# Nanobody designs against Lysobacter NODE_7

The target was a protein, or possibly one domain of it, from the Lysobacter whole genome shotgun sequence NODE_7.

Target: MKRQASNSHNPADDLDALSEALGALQSREDVRAFLLDLCTPAELEAMTGRWRVVPLLLQGIPYREIHSRTQVSVTTIGRVARTIDHGAGGYAAAIRHTDPELHPGDA

Starting nanobody, numbered sequentially rather than by an antibody scheme: QVQLVESGGGLVQAGDSLRLSCAASGRTSGVWLMGWFRQAPGKERERVASITTKVGLTDYADSVKGRFTISRDNAKRTLYLQMNTLKPEDTAVYYCAANSVDGDSYWGQGTQVTVSS

This is the structural model for those sequences.
């Protein structure tokens, strides 16, 4: 395949392409495998650490206790908190979609 | 500085409903999470429910899921807790809490809820 030069090469186009690939995956197994292939162990640790912080933040747990439990820095915890309410809406979307198997007795 | 004032507590019978309110005032612009905690005599304070102030994501303790609903009126800067199907084990002092993005936490003085069987 012949590669063309493009003046549209920028970080936003790259993010769109990666997002399209992720969105095309049709199972948790495929998403997990893609993340394992795409990321270094350090990148995965950072991303999974930020995700682990989210439910603790939503429970109102103090930042220093979250740090103690997760070893995620207080600076990162604060950034995650700000991003939940002021970010692109990605955390909210993920939370709403990852809990479709709600506890049946909570009604 | 954020001030929180709870109201709506009282004595009710098991199975009844009750609605708590929390009026927030002061410098609330940095507050990103509000919630309700409760403490029964001789027990540790425990989380009941929380809500984010802009997106409205909620979280509930397992013991209250399906019975309690947290909500917020942004215009009035008021947090609510609708408590349905109350049980004697819900008896506690209920505290309103607010967390700022800087990591500061603010608490109200609490309101007593007593559920008799």
């Amino acid at each position: 395949m012949k590669r063309q030069a493009s003046n549209s090469h920028n970080p936003a186009d790259d993010l769109d392409a990666l997002s399209e690939a992720l969105g095309a995956l049709q199972s948790r197994e495929d998403v997990r495998a893609f993340l394992l292939d795409l990321c270094t162990p350090a990148e995965l640790e950072a991303m999974t650490g930020r995700w682990r912080v989210v439910p603790l933040l939503l429970q109102g747990i103090p930042y220093r206790e979250i740090h103690s439990r997760t070893q995620v820095s207080v600076t990162t915890i604060g950034r995650v908190a700000r991003t939940i309410d002021h970010g692109a809406g990605g955390y909210a979307a993920a939370i709403r979609h990852t809990d479709p198997e709600l506890h049946p007795g909570d009604a | 500085q954020v001030q929180l004032v709870e109201s709506g507590g009282g004595l009710v019978q098991a199975g009844d409903s009750l609605r708590l309110s929390c009026a927030a005032s002061g410098r609330t612009s940095g507050v990103w999470l509000m919630g309700w905690f409760r403490q029964a005599p001789g027990k540790e304070r425990e989380r009941v429910a929380s809500i984010t102030t802009k997106v409205g994501l909620t979280d509930y303790a397992d013991s209250v899921k399906g019975r309690f609903t947290i909500s917020r009126d942004n215009a009035k800067r008021t947090l609510y807790l609708q408590m349905n199907t109350l049980k004697p084990e819900d008896t506690a002092v209920y505290y309103c809490a607010a967390n700022s993005v800087d990591g500061d936490s603010y608490w109200g003085q609490g309101t007593q809820v007593t559920v008799s069987s």

All structures and outcomes here are computed predictions, and none has been tested by experiment.

## The contacts at target Y63, L58 and D85

Predicted binding after G103R deteriorated sharply. Binder G103, in CDR3, had only grazed target Y63, and with arginine there the complex could not be modelled reliably. Glycine takes little room and allows unusual backbone angles, so the long, charged side chain may have crowded the interface or disturbed the loop. The starting design remained the incumbent, the best design so far and the basis for the next mutation.

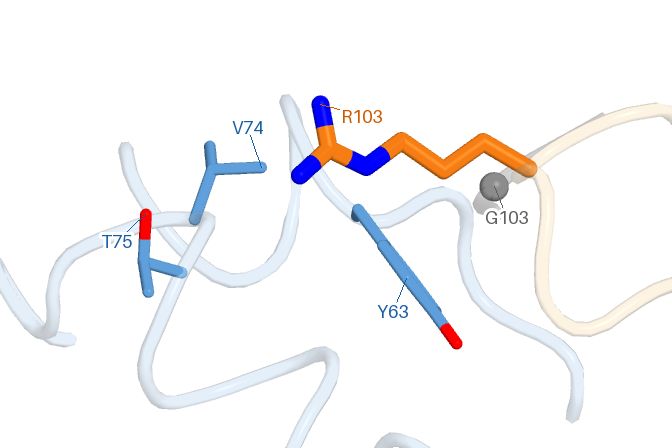
G103R beside target Y63, V74 and T75, with the old side chain in gray, the new one in orange and target residues in blue. Only one of the repeated predictions is pictured each time, with dashes for its possible hydrogen bonds; the text goes by what most predictions agree on, which may be fewer bonds.

Modelled binding under L33F was impaired. Binder L33, in CDR1, had rested against target L58, whereas the phenylalanine lay against target Q59 and G60. Binder D59 also lost its contact with target L58. The ring apparently fitted less well than leucine, giving up a hydrophobic partner for a more polar stretch of surface, and it was not kept.

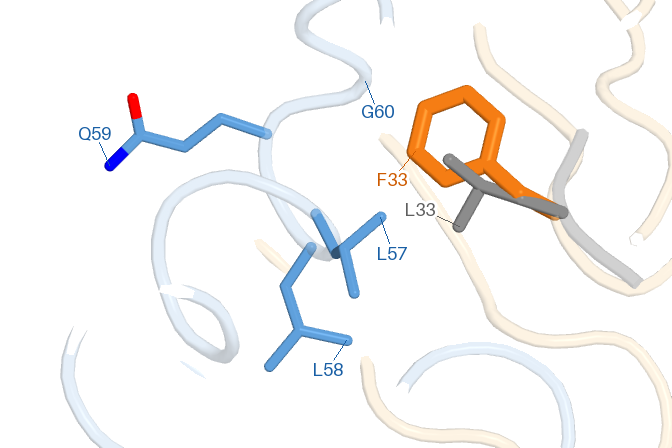
L33F with target L57, L58, Q59 and G60.

With G103F installed, the nanobody was predicted to be a far inferior binder. An aromatic ring might in principle have stacked against target Y63, but no dependable binding arrangement emerged. Because charged and nonpolar replacements had both fared badly, bulk or the loss of glycine's flexibility seemed a likelier cause than charge.

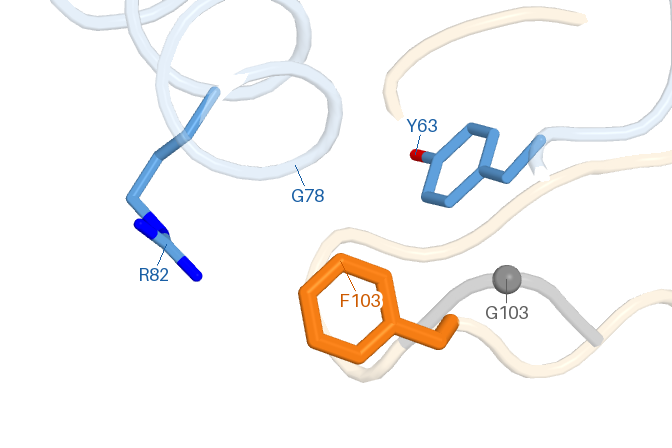
G103F with target Y63, G78 and R82.

Following T52N, the binder was expected to bind much more weakly. Binder T52, in CDR2, had formed a hydrogen bond with target D85. Asparagine can also donate hydrogen bonds, but it reaches farther and lacks threonine's branched shape and methyl group. That shape may have mattered, although the modelled complex was too uncertain to show it. Threonine stayed.

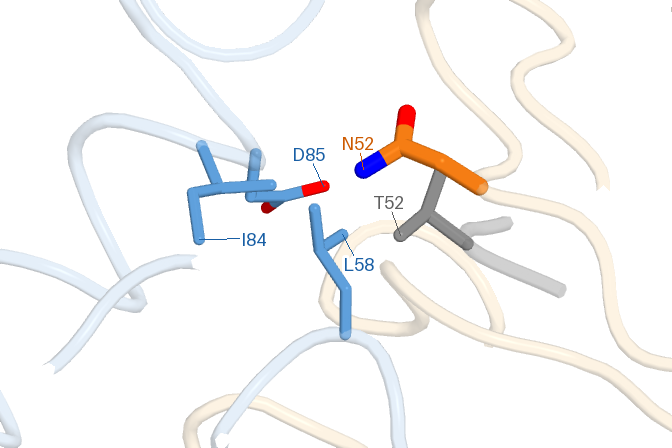
T52N with target L58, I84 and D85.

The model estimated that L33G greatly diminished binding. Glycine removed the binder side chain that had met target L58, and the nanobody no longer had a well-defined place on the target. Taken with L33F, this suggested that the position needed a nonpolar side chain of about leucine's size and shape.

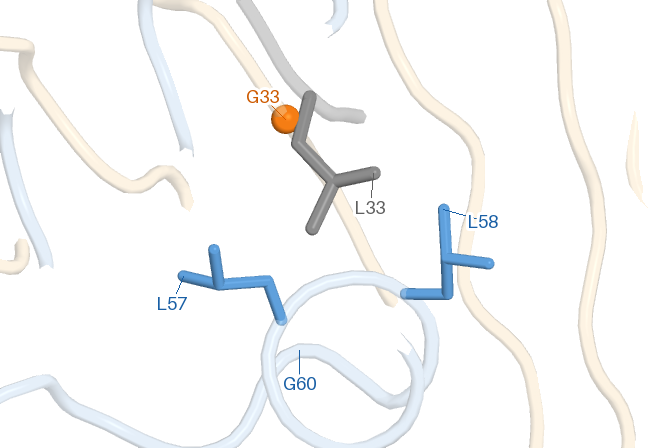
L33G with target L57, L58 and G60.

## CDR2 and its neighboring loops

Predicted binding after S50E/T52S/S100A/G103L deteriorated severely. In the incumbent's CDR2, S50 had formed a hydrogen bond to the backbone of target L58, and T52 to target D85. In its CDR3, S100 and G103 had only brushed target Y63. The variant gave no trustworthy complex and was dropped. Replacing glycine was a plausible cause, as was putting a long, acidic glutamate in place of a small hydroxyl, but the mutations could not be judged separately.

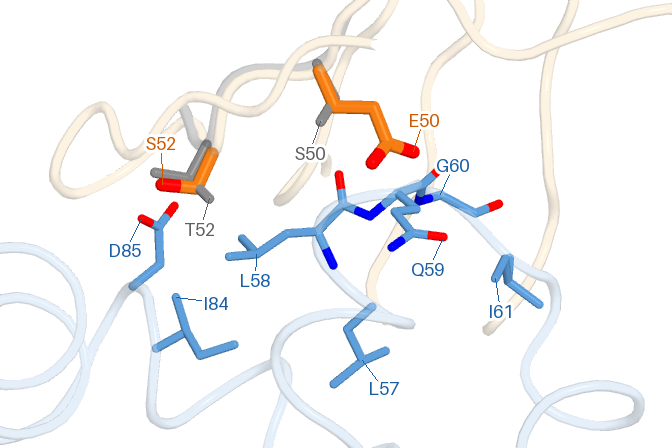
T52S and S50E, laid onto the incumbent's pose, with target residues including L58, Q59, I84 and D85.

Modelled binding under W32F/V55G/N99E/S105A was heavily impaired. Binder W32, in CDR1, had lain against target L57, A81 and I84. Binder V55, in CDR2, had contacted target D85 and used its backbone for hydrogen bonds to target D85 and R96. In CDR3, N99 had just reached target G60, and S105 had no consistent contact. Smaller side chains, a looser CDR2 or the added charge could each have contributed, but the variant's placement was too doubtful to say. None of these mutations was adopted.

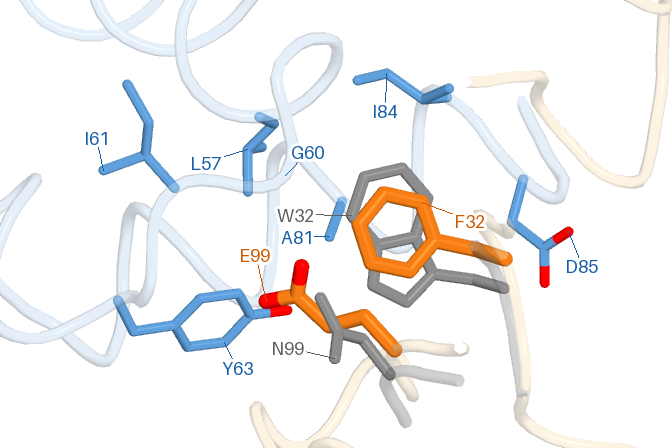
W32F and N99E with target residues including L57, G60, A81 and I84.

With L57A installed, the nanobody was expected to be a much poorer binder. Binder L57, in CDR2, had spanned target L58, A92 and R96. The alanine variant could not be positioned with any certainty, probably because a methyl group left this largely nonpolar patch unfilled. The incumbent was still the starting design.

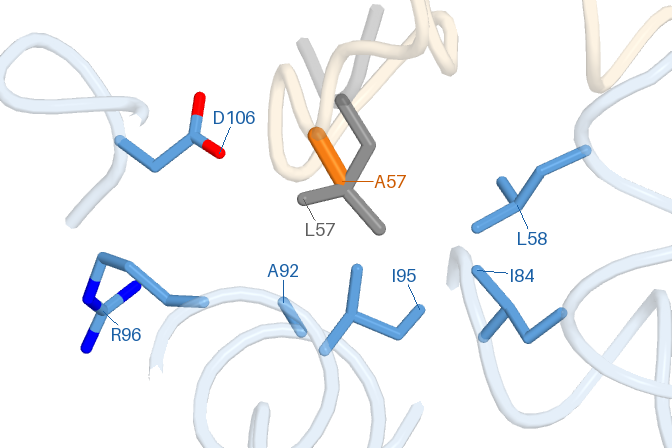
Binder L57A with target residues including L58, A92, I95 and R96.

Following T53Y, the binder was predicted to bind more strongly. Binder T53, in CDR2, had formed hydrogen bonds to target D85 through both its backbone and its side chain. Tyrosine kept only the backbone bond, and binder V55 lost its backbone bond to target R96. These contacts did not explain the gain, though they suggested that the threonine hydroxyl was dispensable. The T53Y design became the incumbent.

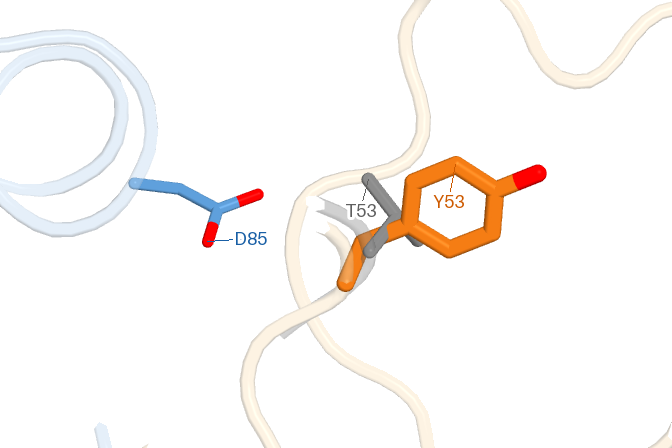
T53Y beside target D85.

The model estimated that V55D/D59I/N99P/V101L greatly diminished binding. In the incumbent's CDR2, V55 had sat against target D85 and D59 against target L58. In its CDR3, N99 had skimmed target G60, while V101 had contacted target R82 and made a backbone hydrogen bond to target Y63. No credible complex was obtained, and the set was discarded. An aspartate beside target D85 could have been repelled, and proline could have distorted CDR3, but neither effect was isolated.

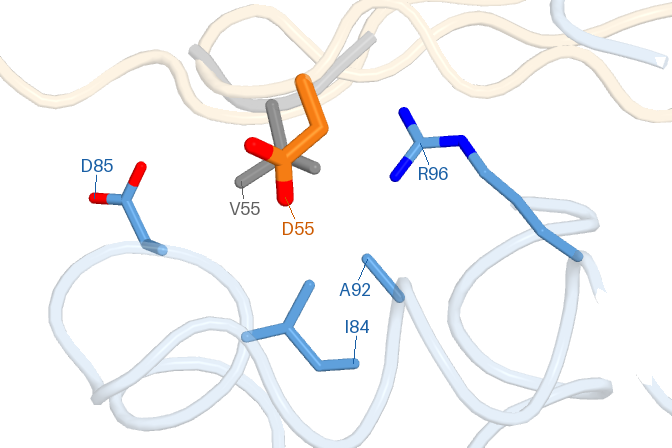
V55D with target I84, D85, A92 and R96.

## The surface from target L57 to I95

Predicted binding after W32Y/S50T/L57I/N99M improved. Binder Y32 kept the tryptophan's contacts with target L57 and A81, and met target Y63 instead of I84. Binder T50 preserved the hydrogen bond to the backbone of target L58. Binder I57 retained the contacts leucine had by then with target L58, A92 and I95, but not that with R96. Binder M99 settled against target G60, which asparagine had hardly reached.

Elsewhere, binder T52 exchanged its hydrogen bond to target D85 for contact with target I84. Binder D59 gained contact with target L102, and binder V101 with target A81. A better nonpolar fit was a reasonable inference, but no single mutation could be credited. All four passed into the new incumbent.

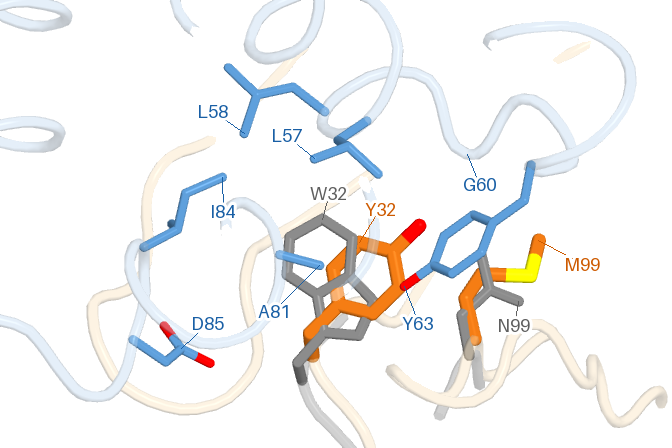
W32Y and N99M with target residues including L57, G60, Y63, A81 and I84.

Modelled binding under Y32F was preserved. Without the hydroxyl, the binder's ring still lay against target L57 and A81 but no longer contacted target Y63. The ring therefore seemed to do the useful work, with little added by the hydroxyl. As there was no clear gain, the incumbent kept tyrosine.

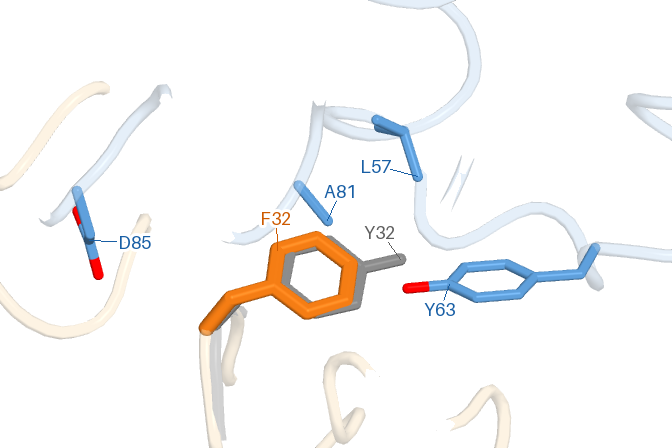
Y32F with target L57, Y63, A81 and D85.

With I57Y installed, the nanobody was predicted to be an inferior binder. The tyrosine formed a hydrogen bond to the backbone of target A92 and contacted target A92 and L102, but it gave up isoleucine's contacts with target L58 and I95. Binder K65 also lost touch with target E101. The new polar bond apparently did not compensate for the lost aliphatic packing, and isoleucine stayed.

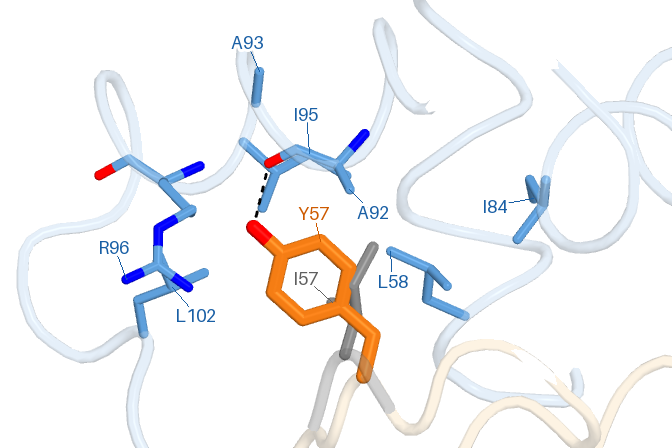
I57Y with target residues including L58, A92, I95 and L102.

Following I57H, the binder was expected to bind far more weakly. Histidine still reached target L58 and I95 but lost A92, and binder D59 parted from target L102. A flat, polar ring was probably a poor match for this hydrophobic surface. Together with the alanine and tyrosine results, this pointed to a branched aliphatic residue at binder position 57.

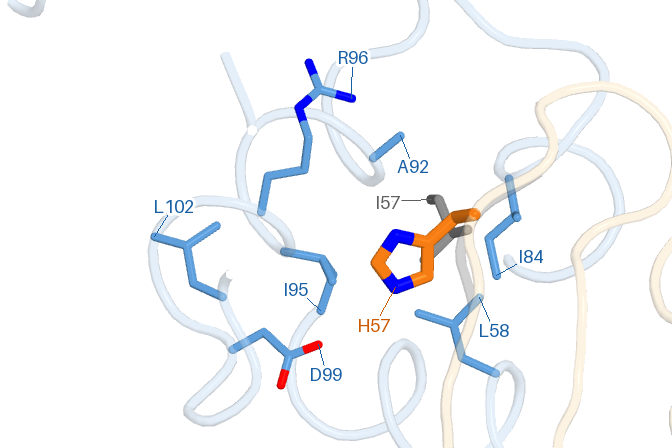
I57H with target residues including L58, A92, I95 and R96.

The model estimated that D59T boosted binding. The binder's aspartate had lain against target L102, whereas threonine contacted target L58. Binder T50 gained a contact with target Q59, and binder K65 lost its contact with target E101, which was evidently not essential. A neutral side chain with a methyl group plausibly suited this leucine-rich surface better than a carboxylate did. D59T joined the incumbent.

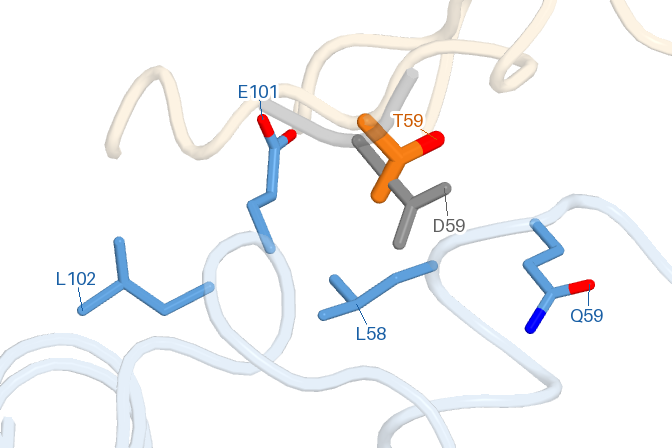
Binder D59T with target L58, Q59, E101 and L102.

## The faces toward target Y63 and A81

Predicted binding after G103T deteriorated. Threonine made a definite contact with target Y63, which the binder's glycine had only grazed, yet the design fell behind the incumbent. The contacts did not account for this. As with arginine and phenylalanine, the added side chain may have cost CDR3 room or backbone freedom, and glycine was retained.

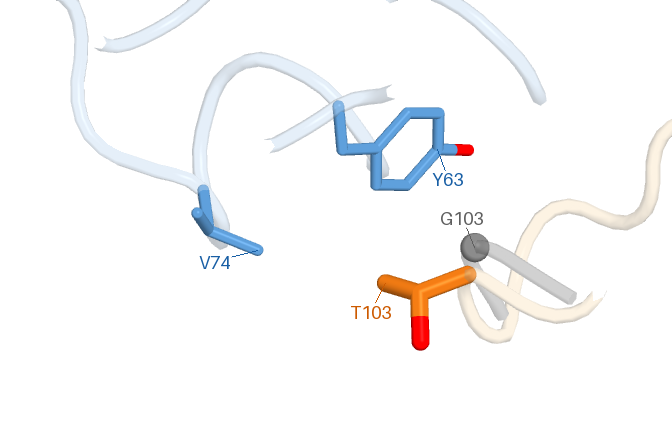
G103T with target Y63 and V74.

Modelled binding under Y32F/L33A/K54R/T59D was greatly impaired, and the complex could not be placed reliably. In the incumbent, Y32 had contacted target L57, Y63 and A81, and both L33 and T59 had met target L58. Binder K54, in CDR2, had rested against target D85 and formed a backbone hydrogen bond to it. Y32F alone had been neutral, while T59D undid a gain and L33A resembled the damaging L33G. Poorer coverage of target L58 was thus a likely cause, and the effect of K54R remained unknown. The incumbent was unchanged.

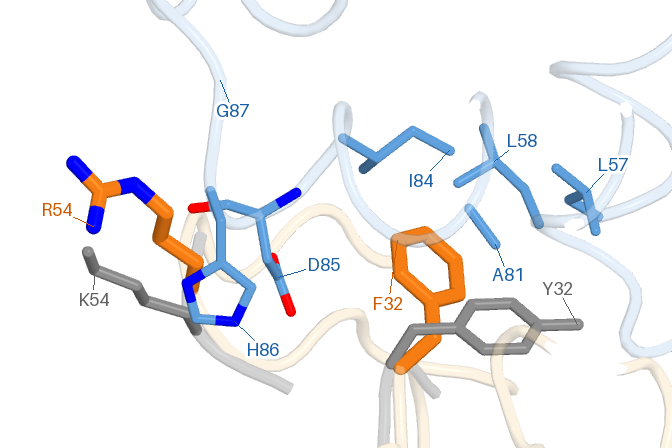
Y32F and K54R, laid onto the incumbent's pose, with target residues including L57, A81, D85 and H86.

With V101D installed, the nanobody was predicted to be a roughly equivalent binder. Aspartate kept the backbone hydrogen bond to target Y63 and the contact with target R82, but lost valine's contact with target A81. A negative charge near the arginine might have offset that loss, although no salt bridge was seen. The incumbent kept valine.

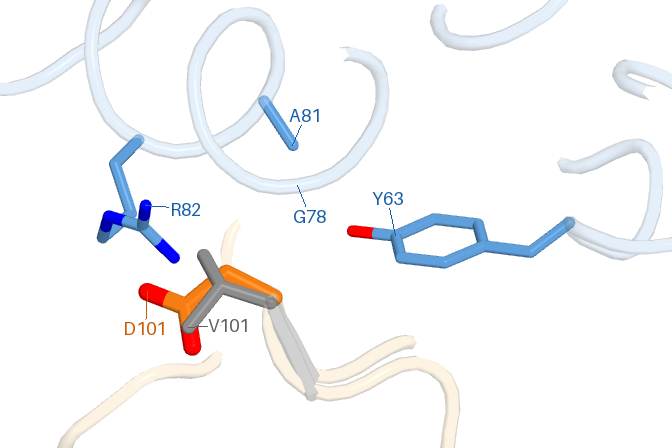
Binder V101D with target Y63, G78, A81 and R82.

## What the target wants from a binder

The best design overall carried W32Y/S50T/T53Y/L57I/D59T/N99M. It was predicted to bind far better than the starting nanobody, and its interface was modelled with confidence.

Final design: QVQLVESGGGLVQAGDSLRLSCAASGRTSGVYLMGWFRQAPGKERERVATITYKVGITTYADSVKGRFTISRDNAKRTLYLQMNTLKPEDTAVYYCAAMSVDGDSYWGQGTQVTVSS

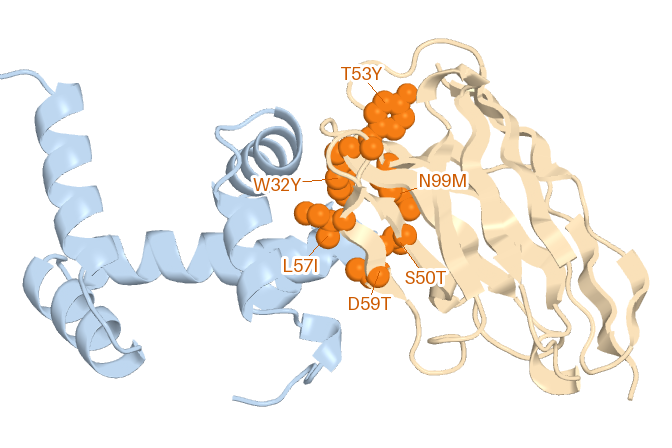
The whole final complex, with the target in pale blue, the binder in pale orange and side chains that differ from the start as orange spheres.

The predictions favored close, mostly nonpolar coverage of target L58. On the binder, this meant leucine at 33, neutral threonine at 59, and a branched aliphatic residue at 57 that also reached target A92 and I95. A small hydroxyl residue at binder position 50 accompanied these, bonding to the backbone of target L58, while framework R47 lay against target Q59.

Target D85 was held by the backbone of binder residues 53 to 55, with tyrosine preferred over threonine at 53. Threonine was favored over asparagine at binder position 52, where it ended up against target I84. An aromatic ring at binder position 32 covered target L57 and A81, and tyrosine and phenylalanine served about equally. Binder position 101 supplied a backbone hydrogen bond to target Y63 and accepted valine or aspartate. Binder M99 covered target G60, though its own contribution was never isolated.

The predictions argued against replacing binder G103, against glycine or phenylalanine at binder position 33, and against alanine, tyrosine or histidine at binder position 57. An extra hydrogen bond or contact did not by itself improve predicted binding, particularly when it came at the expense of the packing around target L58.